The target is an esterase from Comamonadaceae.

Target sequence: MPATTHLLYLHGFRSSPQSAKAQLLQHHVSEHDPQVLFAAPQLPPSPKQAAALLLQTTHAWDDVPRDRMAVIGSSLGGFYATWLAQQLACKSVLINPSIAPWVTLQRYLGVLSPWDKPNETFDFRPEHLDELEALDVAHQPPAAPQLLIVATGDEVLDWRDTVRRYPQATTLVHEGGDHGLPNFADYLPEIEKFLHWRPRHE

Starting binder sequence: SEETARLLFLDLLDVFYAIFDTGSAEPGVVHLRKLLRKYDVDDVARDFEEAARKFAADPHRDPALLAEQVRLGREAIAAYARRHG

A model of the two together, with the target as the first chain:
């Protein structure tokens, strides 16, 4: 039984590692899986730079068996988690993941502020949309198991399109809710169960 | 315009997400004030800010609090439409 020993959390667009979901997950892991190394990097606005950072971060884990690694992501972080898990052949947990951010984020082009720092700014540029599209792995079968958690009340993303995008994922559908998945804490036991998946017999 | 009113509604939904994401009302209130000023609809600001703080204070996001946020969003859209045709 290879328990997950290395867990990476990827935050969404304009979010940070200090987000409510990141903090809830970190506290849960500390209480229930204290041996797990938990990391939540700050992702730069440039998707190319974010991808490079994620590869650099996980290079420190090159000696870790891939069935002991997992990446969790919400919204845009779920898009990044899908891509990264494909590169590493590791498990992923995808929470209301964005499936085509180069389309859905077009309206955000320009000067933006992080959610938690409304007086700071960054520039979200057209080349960033191209960089997102370059990370799309929808044309590949998943390299490792996926857990998909979606809310039917998601006002940002159509949950049916999301389910269709991940046809091989273990899928948990929350009736109601919204894009933020306000009942996220209720799913921590299912996430823990997934992350401690028993190895298949050899 | 109708397109501008729709963009205001989408931007207001971002404020709800900001409050949820941060777990705190204050960053969301700052985003909200900038948004209402951008669209020249400050007259709904006090009630909307109060509702946003109540929403942030409830970790389970009582459906009644969300419904109030949606109602205030529609009110802001109506105020915008009255001023800008």
């Amino acid at each position: 039984m290879p328990a997950t020993t290395h867990l990476l959390y990827l935050h969404g667009f304009r979010s940070s590692p200090q987000s409510a979901k990141a903090q809830l997950l970190q506290h849960h892991v500390s209480e229930h899986d204290p041996q797990v190394l938990f990391a939540a990097p700050q992702l730069p606005p440039s998707p190319k730079q974010a991808a490079a950072l994620l590869l650099q971060t996980t290079h420190a884990w090159d000696d870790v068996p891939r069935d002991r690694m997992a990446v969790i992501g919400s919204s845009l972080g779920g898009f990044y988690a899908t891509w990264l898990a494909q590169q590493l052949a590791c498990k992923s947990v995808l929470i209301n993941p964005s499936i085509a951010p180069w389309v859905t984020l077009q309206r955000y082009l320009g000067v933006l502020s992080p959610w938690d720092k409304p007086n700071e700014t960054f520039d979200f540029r057209p080349e960033h949309l191209d960089e997102l599209e370059a990370l799309d792995v929808a044309h590949q079968p998943p390299a490792a198991p996926q857990l998909l958690i979606v809310a039917t009340g998601d006002e940002v993303l159509d949950w049916r399109d999301t389910v269709r995008r991940y046809p091989q994922a273990t899928t948990l559908v929350h009736e109601g809710g919204d894009h933020g998945l306000p009942n996220f804490a209720d799913y921590l036991p299912e996430i823990e169960k997934f992350l401690h998946w028993r190895p298949r017999h050899e | 315009s109708e397109e501008t009113a729709r963009l205001l509604f989408l931007d207001l939904l971002d404020v709800f997400y900001a409050i949820f994401d941060t777990g705190s009302a204050e960053p969301g209130v700052v985003h909200l004030r900038k948004l209402l000023r951008k669209y020249d609809v400050d007259d709904v600001a006090r009630d909307f800010e109060e509702a946003a703080r109540k929403f942030a204070a409830d970790p389970h996001r009582d459906p009644a609090l969300l419904a109030e946020q949606v109602r205030l969003g529609r009110e802001a859209i109506a105020a915008y439409a009255r001023r800008h045709g």

Every structure and every effect on binding described here is a computer prediction, not a measurement.

Binder Asp11, in helix 1, forms a salt bridge with the target's Arg107. How does Asp11Thr fare?

Result: The variant is far less likely to bind, by the model, and cannot be placed reliably on the target. Threonine is uncharged, which suggests that the charge pair anchors the complex.

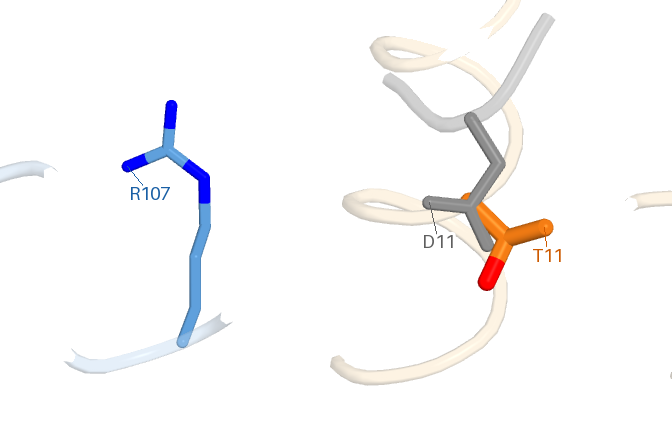
Asp11Thr beside target Arg107, with the old side chain gray, the new one orange and target residues blue. In every panel, a dashed line is a polar contact in that particular model; some don't hold up in repeat predictions, and the text doesn't count them.

In binder helix 2, Val30 rests on target Pro118, while Lys34 hydrogen-bonds to that proline's backbone and to target Asn119. What does Val30Tyr + Lys34Arg do?

Result: Predicted binding becomes less likely. Tyr30 still meets Pro118, but Arg34 holds no lasting contact, and binder His31 loses target Ser113 and Pro114. The bulkier pair may crowd this loop.

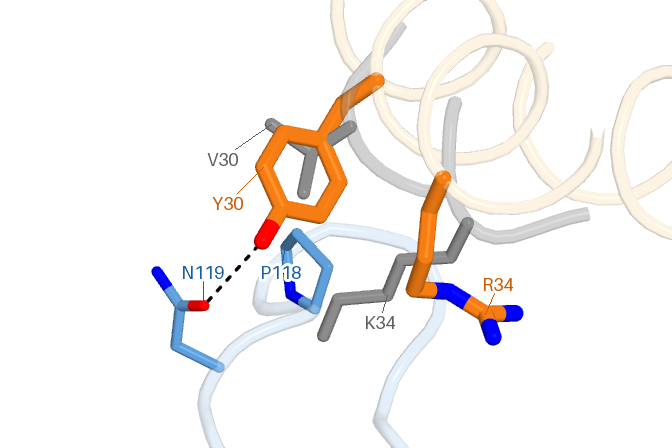
Val30Tyr + Lys34Arg near target Pro118 and Asn119.

Binder His31 lies against target Ser113, Trp115 and Pro118, and hydrogen-bonds to the backbone of Pro114 and Trp115. What follows from His31Ile?

Result: The model rates this variant less likely to bind. Isoleucine touches only Trp115, and its side chain cannot hydrogen-bond, which probably matters in this pose.

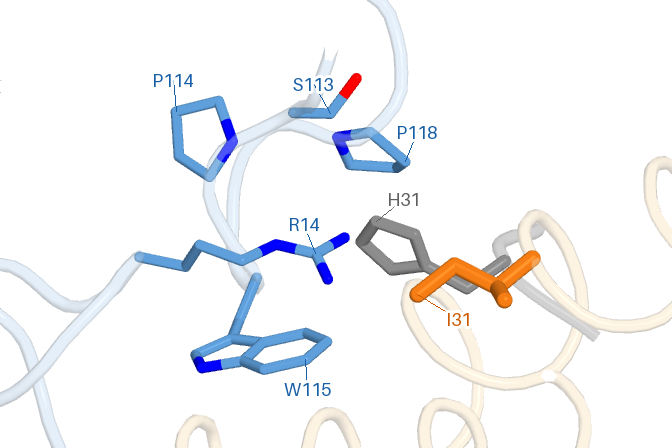
His31Ile among target Ser113, Pro114, Trp115 and Pro118.

Asp47, in binder helix 3, makes no lasting contact with the target. How does Asp47Ile compare?

Result: Binding is far more likely, by the model, and this variant becomes the incumbent, the design carried forward. Ile47 does not reach the target either. Elsewhere, binder Leu13 gains contact with target Glu155, and binder Tyr17 hydrogen-bonds to the backbone of target His179. Binder Asp21 trades target Trp115 for Ser19, and Lys34 lets go of target Asn119. The effect seems indirect, perhaps through how the binder's helices settle together.

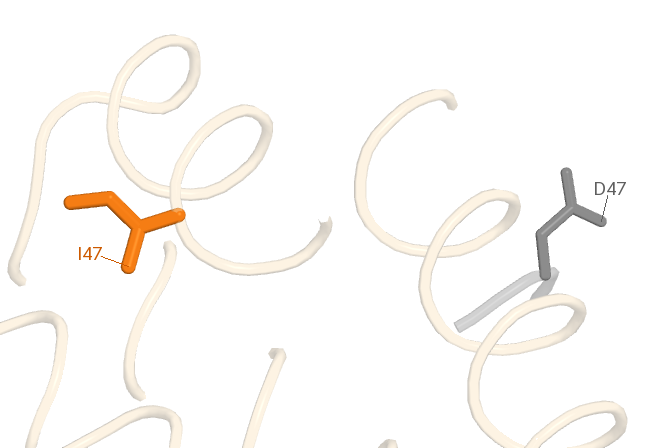
Asp47Ile, with the old binder overlaid on the new pose and no target residue close enough to draw.

Binder Asp14 pairs with target Arg107, hydrogen-bonds to Tyr108 and lies against Tyr108 and Trp115. Binder Asp21 hydrogen-bonds to target Ser15, touches Ser19 and shares a backbone hydrogen bond with Ala20. What happens with Asp14Val + Asp21Val?

Result: The predicted chance of binding falls steeply. Both valines touch only Trp115. Nonpolar contact apparently cannot replace the polar network, though the two replacements' shares of the loss are unknown.

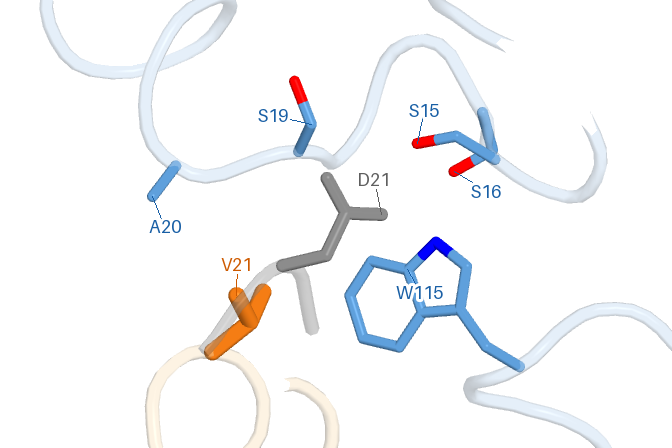
Asp21Val near target Ser15, Ser19, Ala20 and Trp115.

In binder helix 1, Leu10 leans on target Arg107 and Ala18 on target Trp115. How does Leu10Ala + Ala18Val fare?

Result: It is less likely to bind than the incumbent, by the model. Ala10 only grazes Arg107. Val18 stays on Trp115, but binder Thr22 loses that ring, and binder Asp14 no longer rests on target Tyr108. Shortening Leu10 may be the cost, though neither replacement is tested alone.

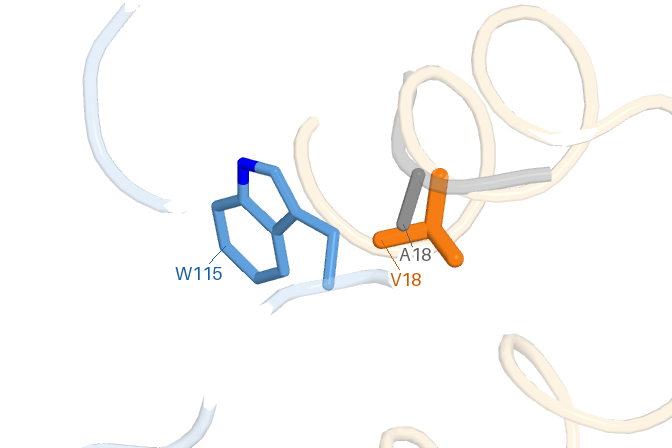
Ala18Val against target Trp115.

Binder Lys34 now hydrogen-bonds to target Ser113 and the backbone of Pro118. What does Lys34Arg do by itself?

Result: The prediction hardly moves, and the incumbent stays. Arginine, also a long, positive donor, makes both bonds. This points toward Val30Tyr in the earlier loss, although that pair was built on a different incumbent.

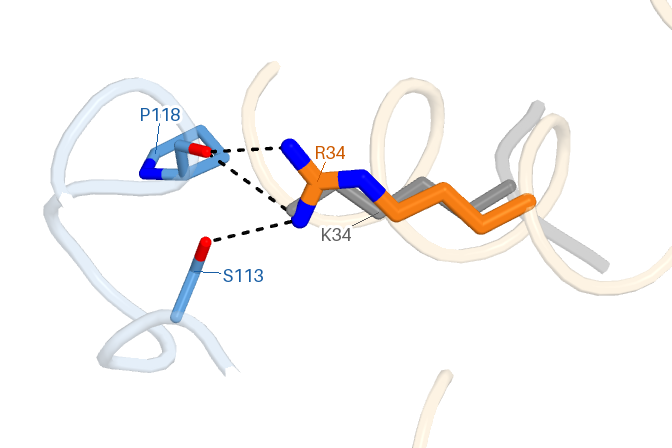
Lys34Arg with target Ser113 and Pro118.

Binder Tyr17 hydrogen-bonds to target Glu155 and the backbone of His179, and lies against Asp178 and His179. Arg61, in a binder loop, forms a salt bridge with target Asp178 and touches Pro182. What comes of Tyr17Asn + Arg61Tyr?

Result: The variant is about as likely to bind, by the model, and is not kept. Asn17 merely brushes target Gly180, while Tyr61 hydrogen-bonds to Asp178 and rests on both it and Pro182. A loss and a gain may cancel, or both replacements may be neutral.

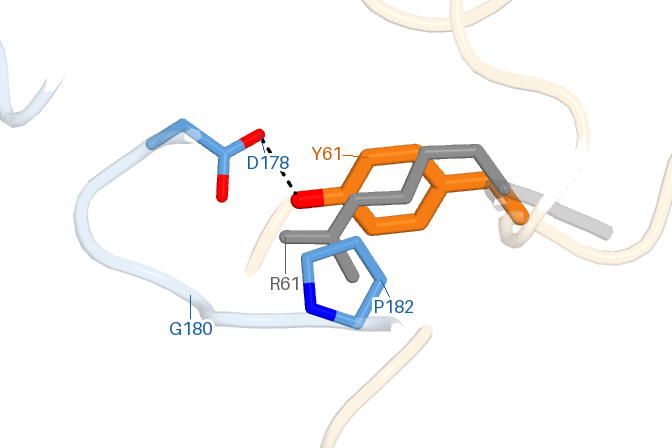
Arg61Tyr near target Asp178, Gly180 and Pro182.

Phe55, in binder helix 3, grazes target Asp178. How does Phe55Trp compare?

Result: By the model, binding is less likely. Trp55 does press on Asp178, but binder Tyr17 loses that residue and its hydrogen bond to target His179, and binder Leu13 leaves target Glu155. The larger ring seems to displace more useful contacts.

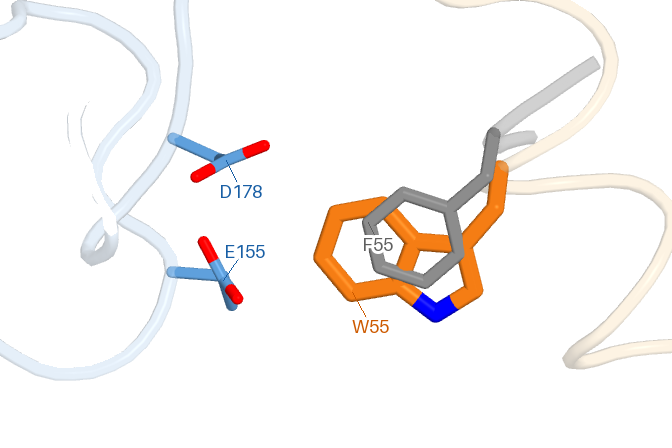
Phe55Trp near target Glu155 and Asp178.

Binder Leu7 just reaches target Arg107, and binder Ala18 sits on target Trp115. What is the effect of Leu7Lys + Ala18Thr?

Result: Modelled binding is essentially unchanged, so the incumbent remains. Lys7 stays peripheral and Thr18 keeps Trp115. As with Val18, binder Asp14 comes off target Tyr108 and Thr22 off Trp115, so those shifts alone probably do not explain the earlier drop.

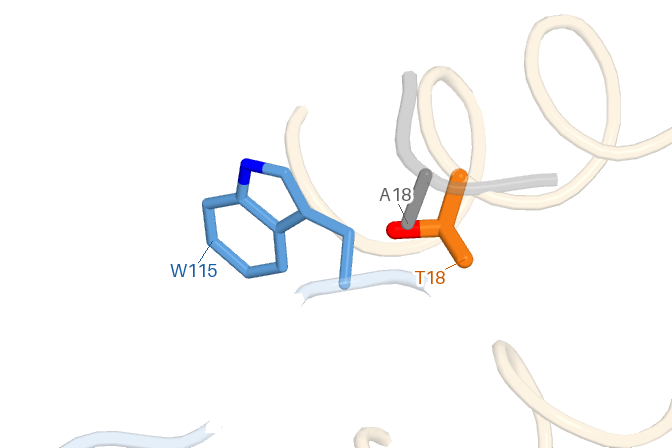
Ala18Thr against target Trp115.

Binder Asp11 and Asp14 both pair with target Arg107, and Asp14 also engages target Tyr108 and Trp115. What does Asp11Ser + Asp14Ser do?

Result: This variant is far less likely to bind, by the model, which finds no dependable placement for it. Serine is polar but short and neutral, so Arg107 presumably needs a charged partner. Losing Asp11 could be enough, given Asp11Thr.

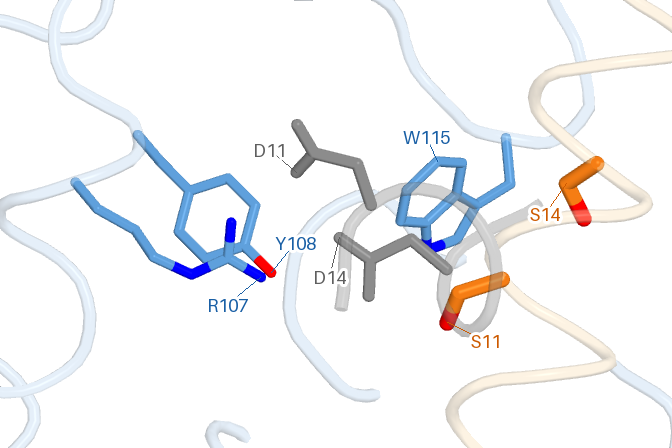
Asp11Ser + Asp14Ser overlaid on the earlier design's pose, with target Arg107, Tyr108 and Trp115.

Binder Arg61 bridges to target Asp178 and touches Pro182. How does Arg61Glu fare?

Result: Binding is predicted to be less likely. Glu61 keeps Pro182 but loses Asp178, plausibly because one carboxylate repels another, whereas arginine and tyrosine can donate a hydrogen bond.

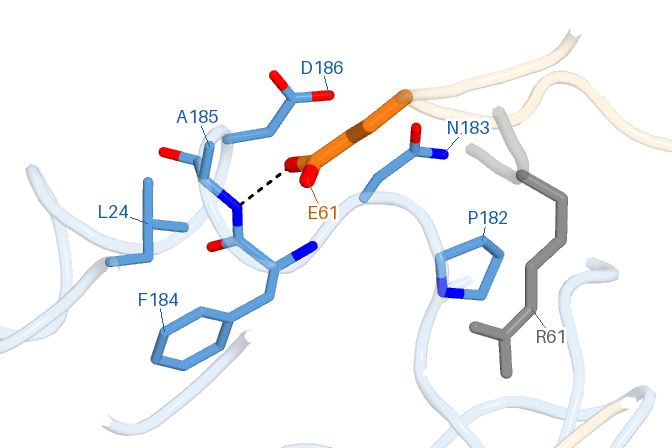
Arg61Glu, with the old binder overlaid on the new pose, near target Pro182, Asn183 and Asp186.

Thr22, toward the end of binder helix 1, contacts target Trp115 and Asp116. What follows from Thr22His?

Result: The model sees little difference, and the incumbent stands. His22 keeps Asp116 and exchanges Trp115 for target Ser19, suggesting room for alternatives here.

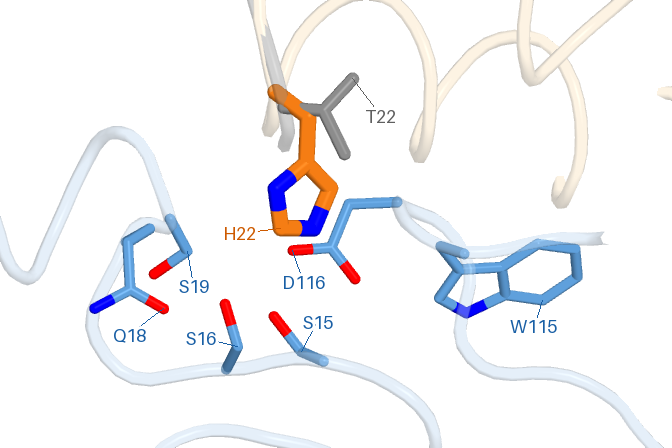
Thr22His among target Ser19, Trp115 and Asp116.

Binder Leu13 rests on target Glu155, while binder Arg61 engages target Asp178 and Pro182. What happens with Leu13Ile + Arg61Met?

Result: The variant comes out less likely to bind, by the model. Ile13 has no lasting target contact, and Met61 retains only Pro182. This fits a need for a hydrogen-bond donor at position 61, although Leu13Ile may contribute.

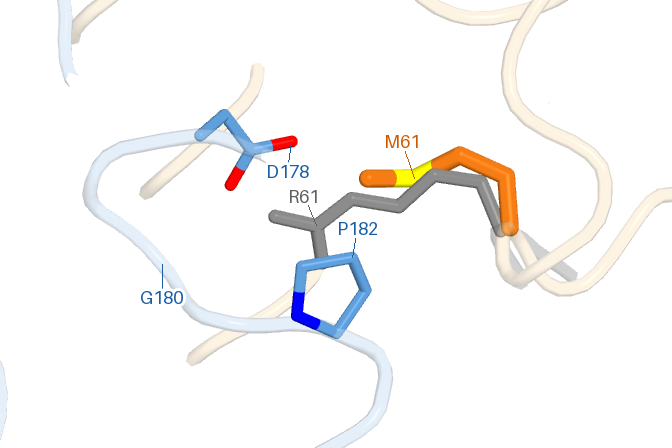
Arg61Met near target Asp178, Gly180 and Pro182.

Arg6, early in binder helix 1, lightly touches target Glu155. What does Arg6Met do?

Result: The predicted likelihood of binding holds level, and the replacement is not kept. Met6 is clear of the target, so the glancing contact probably added little.

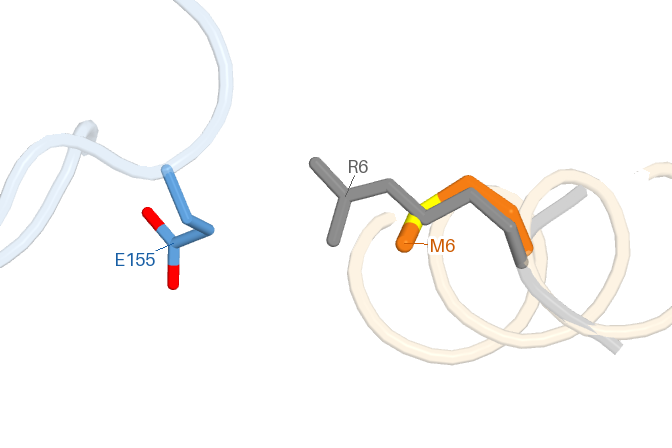
Arg6Met near target Glu155.

Binder Tyr17 engages target Glu155, Asp178 and His179, and binder Phe55 brushes Asp178. How does Tyr17Glu + Phe55Val compare?

Result: It is roughly as likely to bind, by the model, and the incumbent stays. Glu17 puts a like charge near Asp178, and Val55 is out of contact. Target Glu155 loses its salt bridge with binder Lys54 but gains one with Arg6, plus contact with Phe9, which may compensate.

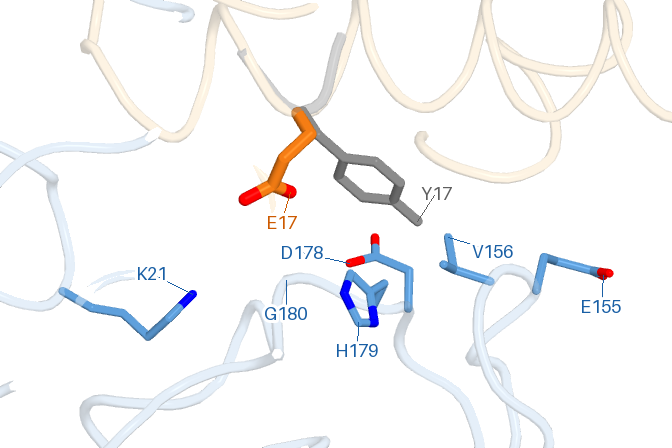
Tyr17Glu near target Glu155, Asp178 and His179.

Pro27, in binder helix 2, sits on target Pro118, and binder Arg61 contacts target Asp178 and Pro182. What comes of Pro27Asn + Arg61Tyr?

Result: The model finds binding more likely, and this variant becomes the incumbent. Asn27 keeps Pro118 and adds a hydrogen bond to the backbone of target Asp116, which proline cannot donate. Tyr61 hydrogen-bonds to Asp178 and lies against it and Pro182. Binder Lys54 gains a salt bridge with Asp178, while His31 loses its bond to target Pro114. Either replacement, or both, could account for the gain.

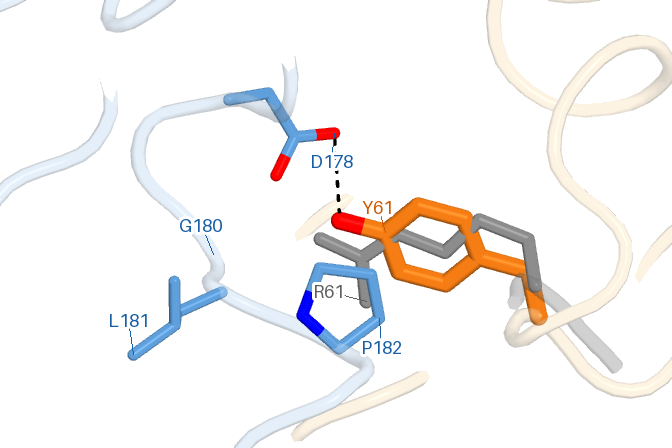
Arg61Tyr with target Asp178, Gly180 and Pro182.

Binder His31 now hydrogen-bonds to the backbone of target Trp115 and touches Trp115 and Pro118. How does His31Ile fare in this incumbent?

Result: Binding is about equally likely, by the model, so His31 is retained. Ile31 again touches only Trp115, but binder Asn27 picks up a hydrogen bond to that residue's backbone. This backup, and histidine having fewer contacts to lose, may explain why the earlier penalty disappears.

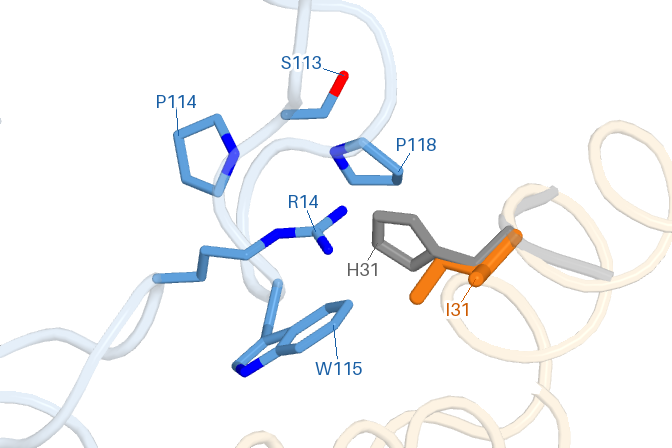
His31Ile among target Ser113, Pro114, Trp115 and Pro118.

The best design overall carries Pro27Asn + Asp47Ile + Arg61Tyr. It is far more likely to bind than the starting design, by the model, and its interface is predicted with confidence.

Final binder sequence: SEETARLLFLDLLDVFYAIFDTGSAENGVVHLRKLLRKYDVDDVARIFEEAARKFAADPHYDPALLAEQVRLGREAIAAYARRHG

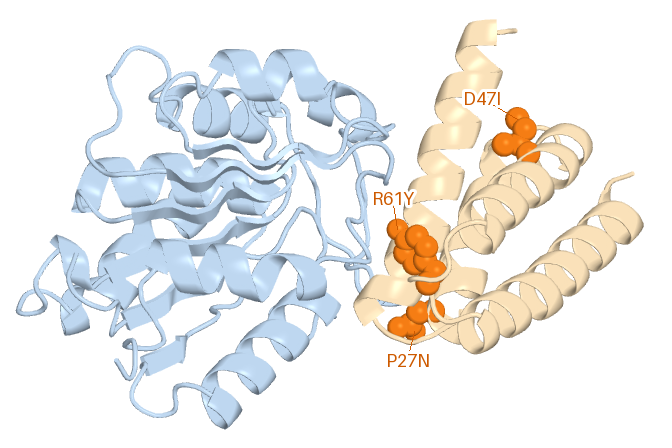
The final complex, with the target pale blue, the binder pale orange and side chains that differ from the start as orange spheres.

The predictions favor an acidic binder helix 1, above all Asp11 paired with target Arg107. They also favor keeping Asp14 and Asp21, which hydrogen-bond to target Tyr108 and Ser15, although these were never replaced singly. Along the target loop from Ser113 to Pro118, they favor compact Val30 and hydrogen-bond donors: Asn27, His31 (dispensable once Asn27 is present), and lysine or arginine at 34. Facing target Asp178 and Pro182, binder position 61 does best with a large donor, tyrosine or arginine. Away from the interface, isoleucine is strongly preferred to aspartate at 47.

Binder positions 6, 7, 17, 18 and 22 appear more forgiving, though several were changed only in pairs. The predictions argue against neutralizing the helix 1 aspartates, placing an acid at 61, or enlarging Phe55 to tryptophan, and more tentatively against shortening Leu10 or adding bulk at 30.